# Fitting a nanobody to a helix, loop and strand on a putative pterin-4-alpha-carbinolamine dehydratase

The target is a bacterial protein annotated as a putative pterin-4-alpha-carbinolamine dehydratase, and the sequence here may be one domain of it. Enzymes of this family help recycle the pterin cofactor used by aromatic amino acid hydroxylases. The binder is a nanobody, a single antibody domain that meets its target mainly through three loops, CDR1 to CDR3. Every structure and binding outcome below is computed, and however plausible, none has been measured.

Target: MTALTNQQILEQLNSLKSWIYVNNSISKEFEFKDFIQAMAFVNSVALEAEKMDHHPDILIYGWNKVKINISTHSAGGVTEKDFQLAKKIEERIK

Starting binder: QVQLVETGGGLVQPGGSLRLSCTASGFTFKDYNMTWYRQAPGKQRELVAVIAPITGVANYTDSVRGRFTISRDNTKNMVYLQMNSLKPEDTAVYYCNVGGNKSWGQGTQVTVSS

A model of the two together, with the target as the first chain:
Amino acid sequence: MTALTNQQILEQLNSLKSWIYVNNSISKEFEFKDFIQAMAFVNSVALEAEKMDHHPDILIYGWNKVKINISTHSAGGVTEKDFQLAKKIEERIK
Amino acid sequence: QVQLVETGGGLVQPGGSLRLSCTASGFTFKDYNMTWYRQAPGKQRELVAVIAPITGVANYTDSVRGRFTISRDNTKNMVYLQMNSLKPEDTAVYYCNVGGNKSWGQGTQVTVSS
């Protein structure tokens, strides 16, 4: 798995709704109705991450907000696998 | 349908500045990343800058980082590109777009020349 170039990352971000590239990772913040909905989302992301064997950083904060950061440590940056997980996460929001 | 109207281009000397504007319609502007592209004569269109809808986090291609600033106004459905320290290499037609949209506006010409 090879880290993407800056240009490749920008192109992939363009295909996602509102993900950003920051701190050598891709990231998105989500807001939910309440804490329970935020926790349910976190668990669904965790299941997808285990299925892919690719794990994001997950932060629940502000009682109803979740921040997801995805990178590939072994590649030293952002890879195609990070974008694949981001797309799977977006499917869970539907 | 998505409509994009770019304005603000012109002729400017090296080292000068221009501010481009893009008015967007036909989609929920505040939900999407917005992107500026440019196309120089004889080259493929290249991505220049991307800005997130809520956080306003911006990313830039290497050749413009530190010189260009992308911004947006979600109340007016507008995205901007402030271009400082312009170089002849920045000469191009500049376009804005939203991800997944395959139709382009007319763009706005930026020419950097003595």
């Amino acid at each position: 798995m090879t880290a993407l170039t800056n240009q490749q990352i920008l192109e992939q971000l363009n295909s996602l709704k509102s993900w950003i590239y920051v701190n050598n990772s891709i990231s998105k913040e989500f807001e939910f109705k309440d804490f329970i909905q935020a926790m349910a989302f976190v668990n669904s992301v965790a299941l997808e991450a285990e299925k892919m064997d690719h794990h994001p950083d997950i932060l629940i904060y502000g009682w109803n907000k979740v921040k997801i950061n995805i990178s590939t440590h072994s590649a030293g940056g952002v890879t195609e696998k990070d974008f694949q997980l981001a797309k799977k996460i977006e499917e869970r929001i539907k | 349908q998505v409509q994009l109207v770019e304005t603000g281009g012109g002729l400017v000397q090296p080292g000068g500045s221009l501010r481009l504007s893009c008015t967007a319609s036909g989609f929920t502007f505040k939900d999407y990343n917005m992107t500026w592209y440019r196309q120089a004569p004889g080259k493929q269109r290249e991505l220049v800058a991307v800005i997130a809808p809520i956080t306003g986090v911006a990313n830039y291609t290497d050749s413009v980082r530190g010189r260009f600033t992308i911004s947006r106004d979600n109340t007016k459905n507008m995205v901007y590109l402030q271009m400082n320290s312009l170089k002849p290499e920045d000469t191009a037609v500049y376009y804005c777009n939203v991800g997944g949209n395959k139709s382009w506006g007319q763009g706005t010409q930026v020419t950097v020349s003595s």

Residues are numbered sequentially along each chain shown. The site runs from a helix (N6 to S15) through a loop (L16 to W19) into a strand (I20 to V22), with E29 in another strand. This is a mixed surface. L10, L13 and I20 offer greasy patches that favour nonpolar partners, N6, Q7 and N14 want hydrogen bonds, K17 is positively charged, and E11 and E29 are negative. The loop and strand also expose backbone groups that can bond to a well-placed polar side chain. A binder has to satisfy all of these at once. Each trial below edits the best design so far, and the question each time is whether the edit helps.

Trial 1. What's the likely effect of Y32F + P53R? Y32, in the binder's CDR1, packs against the target's K17. P53, in CDR2, rests on the target's S18. The first edit removes a hydroxyl; the second swaps a compact, rigid residue for a long, charged one.
Result: Likely a large loss in binding, so the starting design stays. The model gives no reliable placement for the variant, so contacts can't explain the drop, and the two edits can't be told apart.

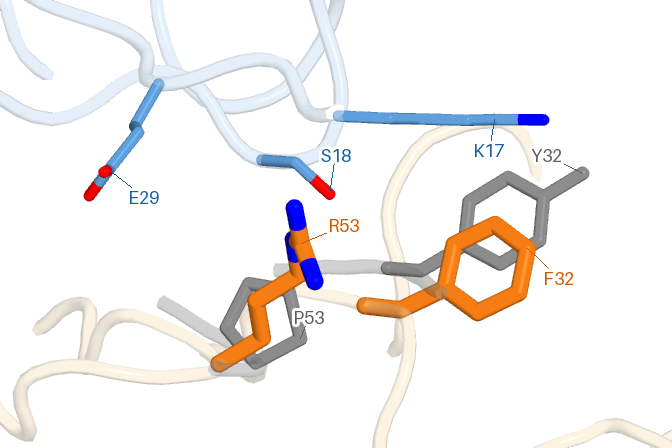
Y32F and P53R near the target's K17, S18 and E29, with the old side chains in gray, the new ones in orange and the target's residues in blue. Throughout, dashed lines are the polar contacts of just the one model drawn; the text goes by what most predictions agree on, which may be fewer bonds.

Trial 2. I was wondering whether you might tell me if the Y32R + T35S change is predicted to make this a weaker binder of the target. Y32 still packs on K17, while T35, also in CDR1, hydrogen-bonds to the target's N14.
Result: Yes, a weaker binder by prediction, and neither edit is kept. No trustworthy pose is available here either. One plausible factor is that an arginine at 32 would bring positive charge towards the positive K17, though T35S may share the blame.

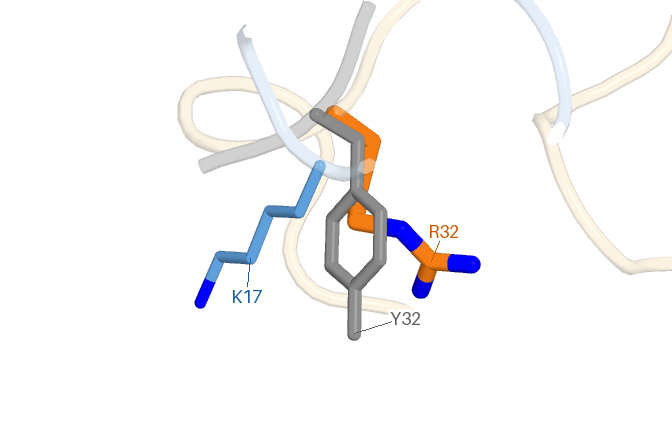
Y32R, facing the target's K17.

Trial 3. Does the A52G + I54K variant hold on to the target more tightly? Both positions are in CDR2. A52 only grazes the target's I20, and I54 has no lasting contact with the target.
Result: Seemingly yes; the predicted binding improves, and G52 and K54 are both carried forward. The modelled contacts don't account for it, since G52 still only grazes I20 and K54 makes no steady contact. Lysine's positive charge may suit the acidic residues nearby, but the pair was tested together, so neither edit earns the credit alone.

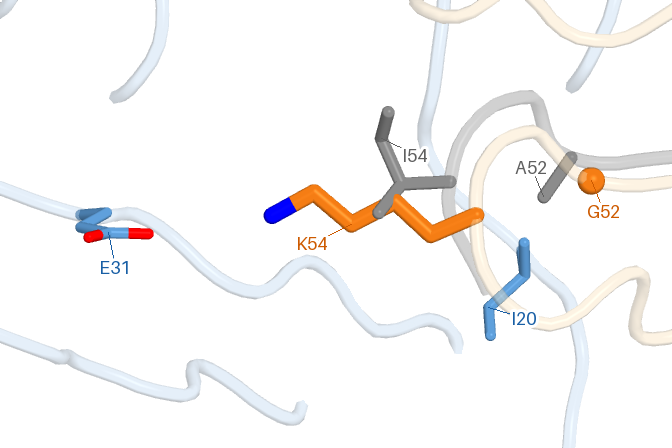
A52G and I54K, shown with the target's I20 and E31.

Trial 4. Is the P53G variant predicted to bind the target weaker than the best design so far, or stronger? P53 sits on S18, and glycine would take away its side chain.
Result: Weaker, most likely, so P53 stays. G53 has no steady contact with the target, and the backbone hydrogen bond between the binder's N33 and K17 disappears as well. T55 picks up contact with I20, which evidently isn't enough. Glycine's extra flexibility may loosen this part of the loop.

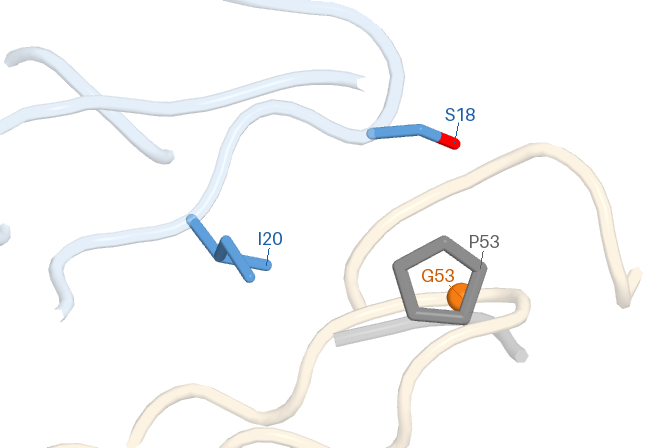
P53G, beside the target's S18 and I20.

Trial 5. Does N33S favour binding or disfavour it? N33, in CDR1, does several jobs: its backbone bonds to the backbone of K17, its side chain bonds to the backbone of W19, and it packs on S18.
Result: Disfavours it, according to the prediction, and N33 is retained. S33 keeps the backbone bond to K17 but loses both the W19 bond and the S18 packing. Serine is shorter than asparagine, so it probably can't reach as far.

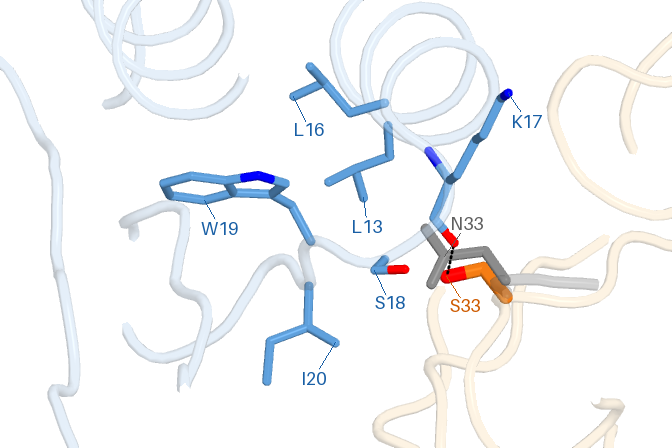
N33S, among the target's L13, L16, K17, S18, W19 and I20.

Trial 6. Is V50T deleterious to binding of the target? V50, in CDR2, packs against the target's L10. Threonine has a similar shape but swaps a methyl group for a hydroxyl.
Result: Yes, deleterious by prediction, so V50 remains. T50 has only a marginal contact with L10, and a new contact between the binder's V57 and the target's V22 doesn't make up for it. A polar group facing a leucine is a likely reason.

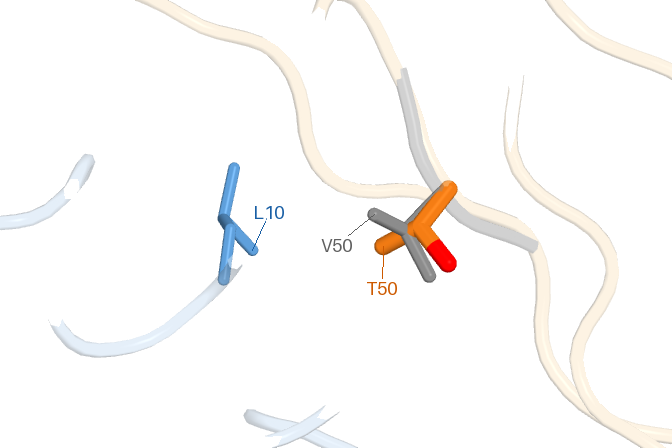
V50T, opposite the target's L10.

Trial 7. What's the likely effect of Y32L? This edit tests position 32 by itself, replacing the tyrosine that packs on K17 with a nonpolar side chain that has no ring.
Result: Likely no real change, and Y32 is kept. L32 still packs on K17. Neither the ring nor the hydroxyl seems essential here, perhaps because leucine offers enough nonpolar surface to lie against the lysine.

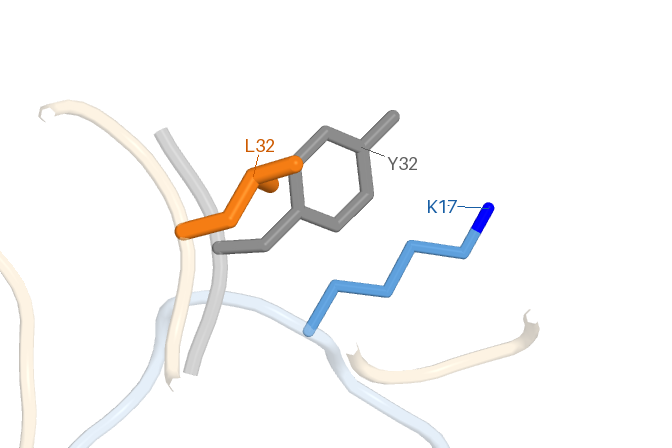
Y32L, next to the target's K17.

Trial 8. Is the N33M + N59Y change expected to make this a weaker binder of the target? N33 has the K17, S18 and W19 contacts already described. N59, in CDR2, packs on L10 and Y21, and its side chain hydrogen-bonds to the backbone of Y21.
Result: Yes, a much weaker one by prediction, and both asparagines stay. The pose is too uncertain to read contacts from. Methionine can't replace asparagine's polar bonding, which may matter, but the effects of the two edits can't be separated.

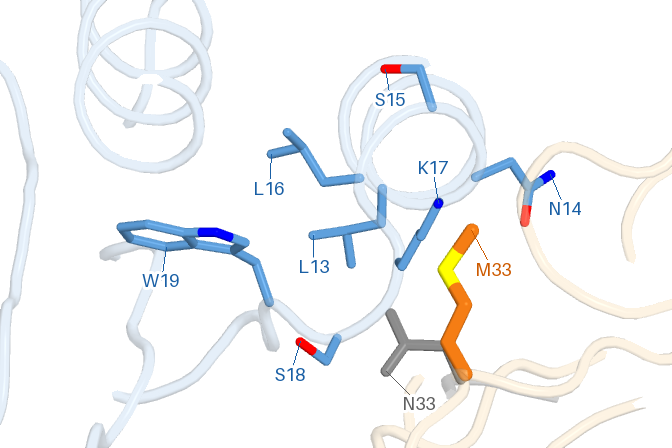
N33M, laid onto the earlier design's pose, with the target's L13 through W19.

Trial 9. Does the Y32F variant grip the target more tightly? Here the tyrosine over K17 keeps its ring and loses only its hydroxyl.
Result: Seemingly not; its predicted grip stays similar, and Y32 is left in place. F32 packs on K17 as before, so the hydroxyl appears to contribute little. That casts some suspicion on P53R for the loss in Trial 1, although that test was made on an earlier design.

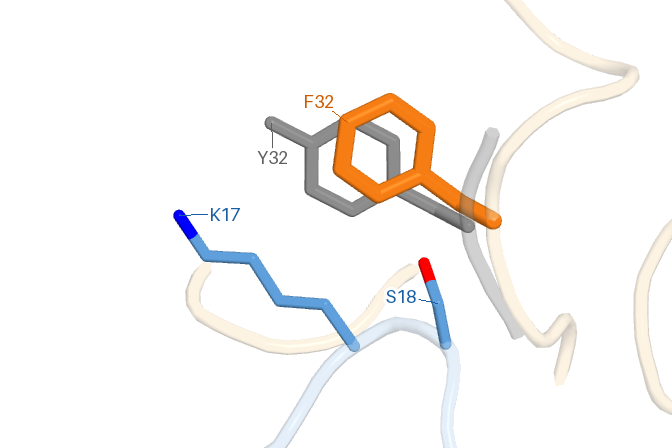
Y32F, near the target's K17 and S18.

Trial 10. Is the T35A + N59A variant predicted to bind weaker than the best design so far, or stronger? T35 bonds to N14, while N59 packs on L10 and Y21 and bonds to Y21's backbone.
Result: Much weaker, most likely, so neither alanine is adopted. A35 only brushes N14, and A59 keeps L10 but loses Y21. Alanine's side chain can't hydrogen-bond, so both polar links go. Which loss costs more is unclear.

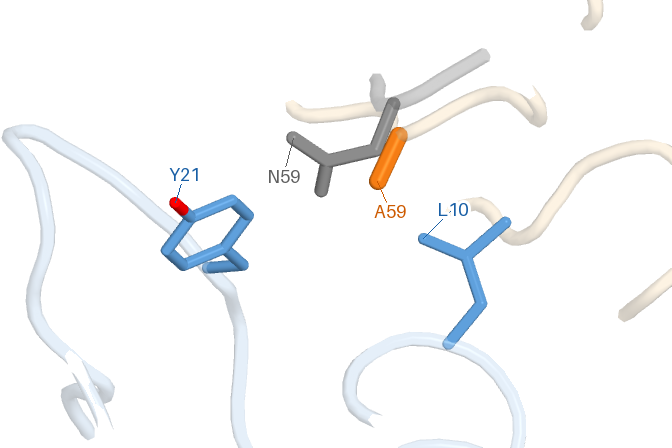
N59A, beside the target's L10 and Y21.

Trial 11. Does N33R favour binding or disfavour it? The asparagine that bonds to K17 and W19 and packs on S18 gives way to a much longer, positively charged side chain.
Result: Disfavours it strongly, by prediction, and N33 stays. No dependable pose emerges, so the contacts offer no explanation. Arginine's size, and its charge so close to K17, are plausible problems.

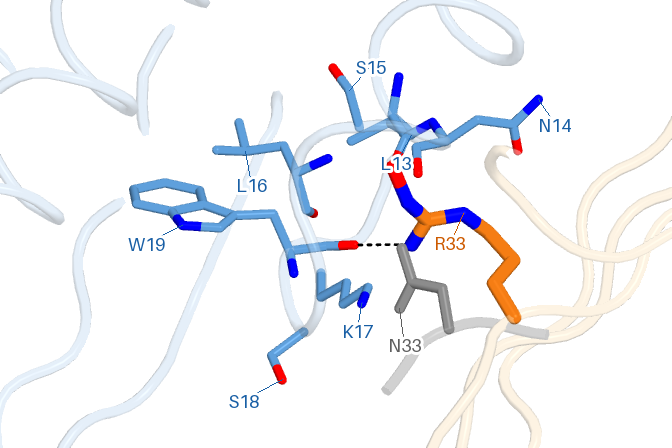
N33R, against the target's loop from L16 to W19 and the helix end at L13, N14 and S15.

Trial 12. Is Y32Q + T35I deleterious to binding of the target? Y32 packs on K17 and T35 bonds to N14. The edits put a polar chain at the first position and a greasy one at the second.
Result: Yes, deleterious by prediction, and both are dropped. Q32 still packs on K17, but I35 only skims N14, and N33's backbone bond to K17 is lost. Isoleucine can't replace threonine's hydrogen bond, a likely contributor, though Q32 may share the blame.

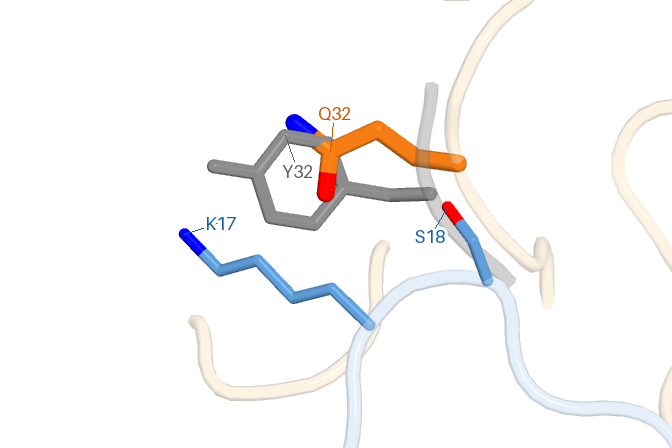
Y32Q, near the target's K17 and S18.

Trial 13. What's the likely effect of V50S? V50 packs on L10, and serine is both smaller and more polar.
Result: Likely a large loss in binding, so V50 is retained. S50 scarcely meets L10, and N59's bond to the Y21 backbone goes too, while V57 again gains V22. As with threonine, a polar side chain looks like a poor partner for leucine, and serine also fills less space.

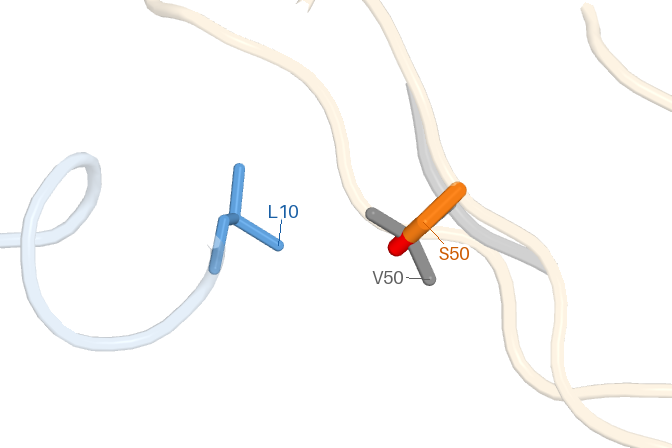
V50S, facing the target's L10.

Trial 14. Is the G100K change expected to make this a weaker binder of the target? G100, in CDR3, makes only slight contact with N14, so the edit adds a long, charged chain where there was none.
Result: Not weaker, just equivalent by prediction, and G100 is kept. K100 now packs on S15, yet this brings no clear benefit. A flexible lysine resting on a small serine may simply add little.

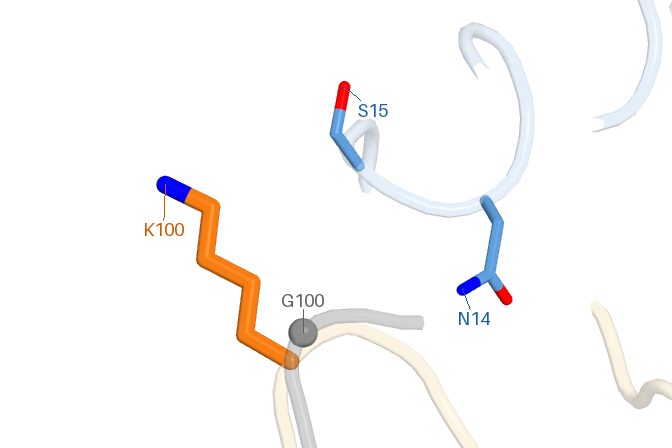
G100K, beside the target's N14 and S15.

Trial 15. Does the V57Y + G100K variant hold on to the target more tightly? V57, in CDR2, packs on I20, and G100 lightly touches N14.
Result: Seemingly not; its predicted grip loosens, and neither edit is kept. Since G100K alone made no real difference, V57Y is the likely culprit. The contacts don't show why, as Y57 packs on both I20 and V22. Its bulk may fit poorly.

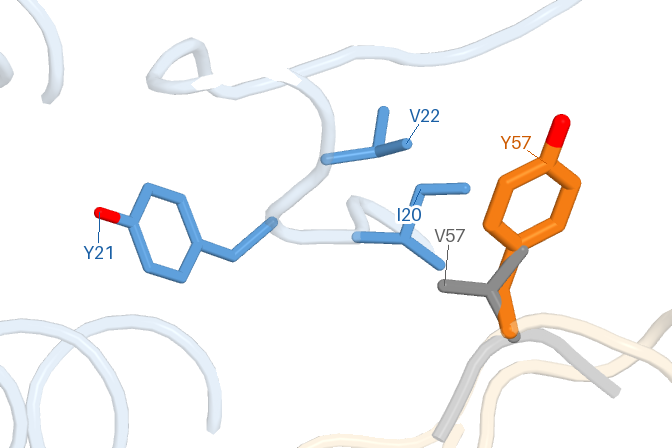
V57Y, along the target's strand residues I20, Y21 and V22.

Trial 16. Is the N59M variant predicted to bind weaker than the best design so far, or stronger? The asparagine packs on L10 and Y21 and bonds to Y21's backbone. Methionine is longer and nonpolar.
Result: Weaker, most likely, so N59 stays. M59 touches more of the target (N6, I9, L10 and Y21), and the binder's T61 gains a bond to Q7. The bond to Y21's backbone is gone, though, and the added greasy contact apparently doesn't repay it.

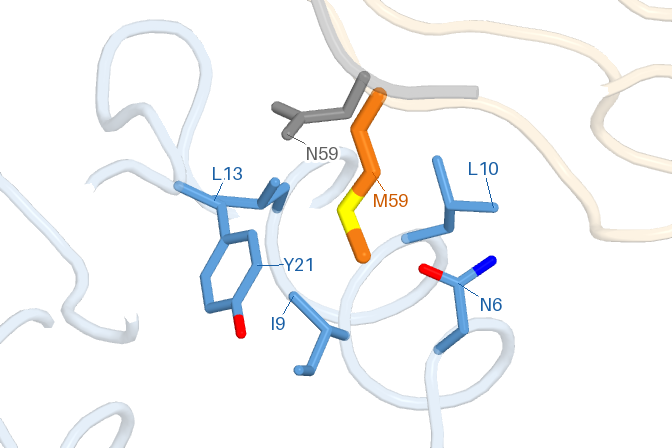
N59M, among the target's N6, I9, L10, L13 and Y21.

Trial 17. Does Y32W + P53R favour binding or disfavour it? Y32 packs on K17 and P53 on S18. The edits introduce a larger ring system and a long positive chain.
Result: Disfavours it, by prediction, and both are set aside. W32 still packs on K17, and R53 touches S18 and bonds to the backbone of E29. N33's backbone bond to K17 is lost, which may outweigh those contacts. The two edits can't be separated.

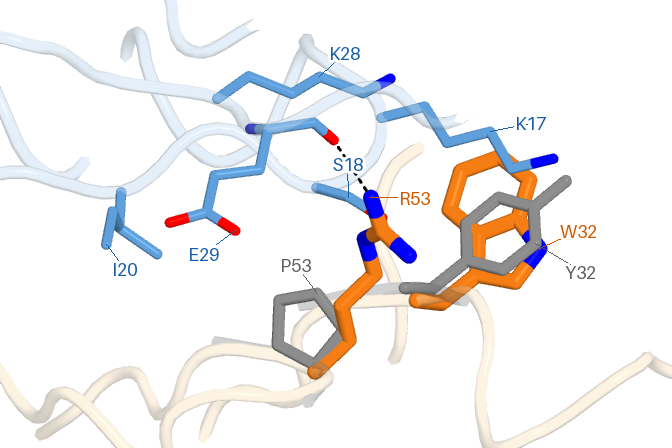
Y32W and P53R, with the target's K17, S18, I20, K28 and E29.

Trial 18. Is N33S + V50I deleterious to binding of the target? N33 has its bonds to K17 and W19 and its packing on S18, while V50 packs on L10.
Result: No, it is neutral by prediction, and the best design so far stands. S33 again keeps only the K17 backbone bond, while I50 packs on L13 instead of L10. As N33S alone looked harmful, the larger nonpolar isoleucine may be compensating.

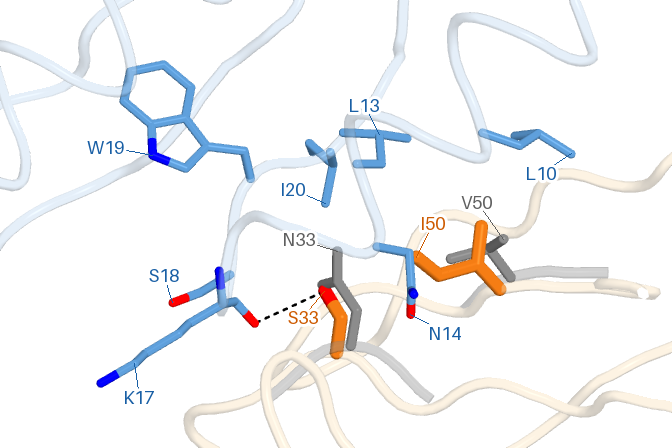
N33S and V50I, between the target's helix (L10, L13, N14) and its loop and strand (K17 to I20).

Trial 19. What's the likely effect of G99Y? G99, in CDR3, barely meets N14, and tyrosine would put a large aromatic side chain there.
Result: Likely a gain in binding, so Y99 is adopted. It packs on S15, L16 and K17, a stretch that position 99 did not touch before. A broad ring covering the leucine and the lysine's carbon chain is a reasonable explanation.

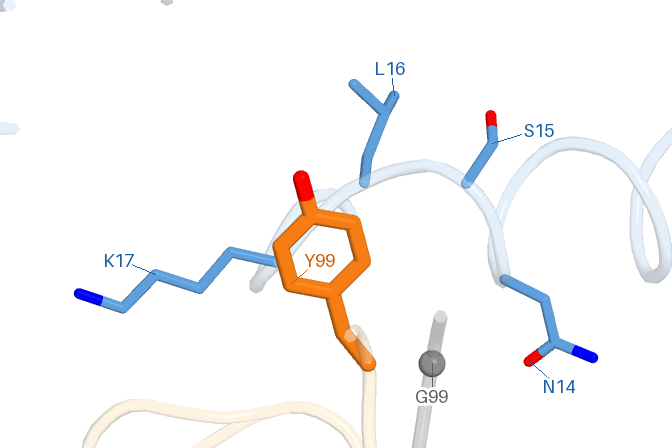
G99Y, over the target's N14, S15, L16 and K17.

The best design overall is therefore the starting nanobody with A52G + I54K + G99Y. Its predicted binding is far better than the start's, and its modelled interface is held with moderate confidence. In this model K54 forms a salt bridge with the target's E29, a contact not seen when the lysine first arrived.

Final binder: QVQLVETGGGLVQPGGSLRLSCTASGFTFKDYNMTWYRQAPGKQRELVAVIGPKTGVANYTDSVRGRFTISRDNTKNMVYLQMNSLKPEDTAVYYCNVYGNKSWGQGTQVTVSS

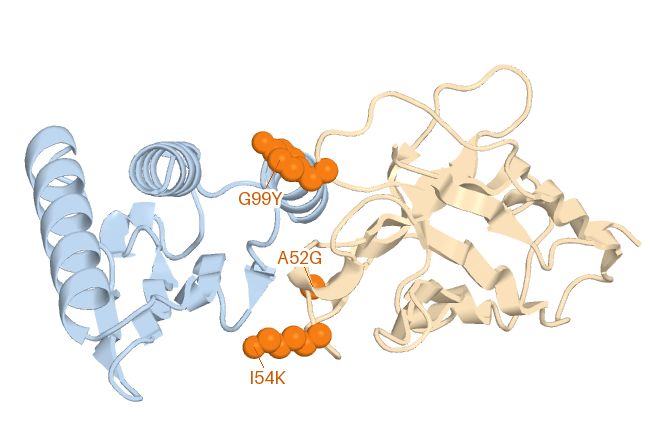
The whole final complex, with the target in pale blue, the binder in pale orange and the side chains that differ from the start as orange spheres.

## What this target wants from a binder

The predictions favor asparagine at two positions. At 33 it reaches the backbone of W19, and serine, arginine and a methionine pairing all fared worse, with serine recovering only alongside V50I. At 59 it bonds to the backbone of Y21, and methionine's extra contacts did not replace that.

Positions 50 and 57 call for nonpolar side chains of modest size. At 50, facing the helix leucines, threonine and serine both cost predicted binding, while isoleucine looks tolerable, though it was never tried alone. At 57, valine seems to suit I20 and V22 better than tyrosine does.

Over K17, position 32 accepts tyrosine, phenylalanine or leucine about equally. Arginine, glutamine and tryptophan appeared only in losing pairs, so their own effects are uncertain. Position 99 favors a broad aromatic across S15, L16 and K17, while neighbouring position 100 gains nothing from lysine.

Proline is the best choice seen at 53: glycine alone was worse, and arginine lost in both of its pairings. Lysine at 54 fits the negative E29, though it shares its credit with G52. Threonine at 35 is worth keeping for its bond to N14, but it was never tested by itself.

What to avoid, then, is polar groups against the leucines, bulk or positive charge at position 33, and trading a hydrogen bond to the target's backbone for more greasy contact.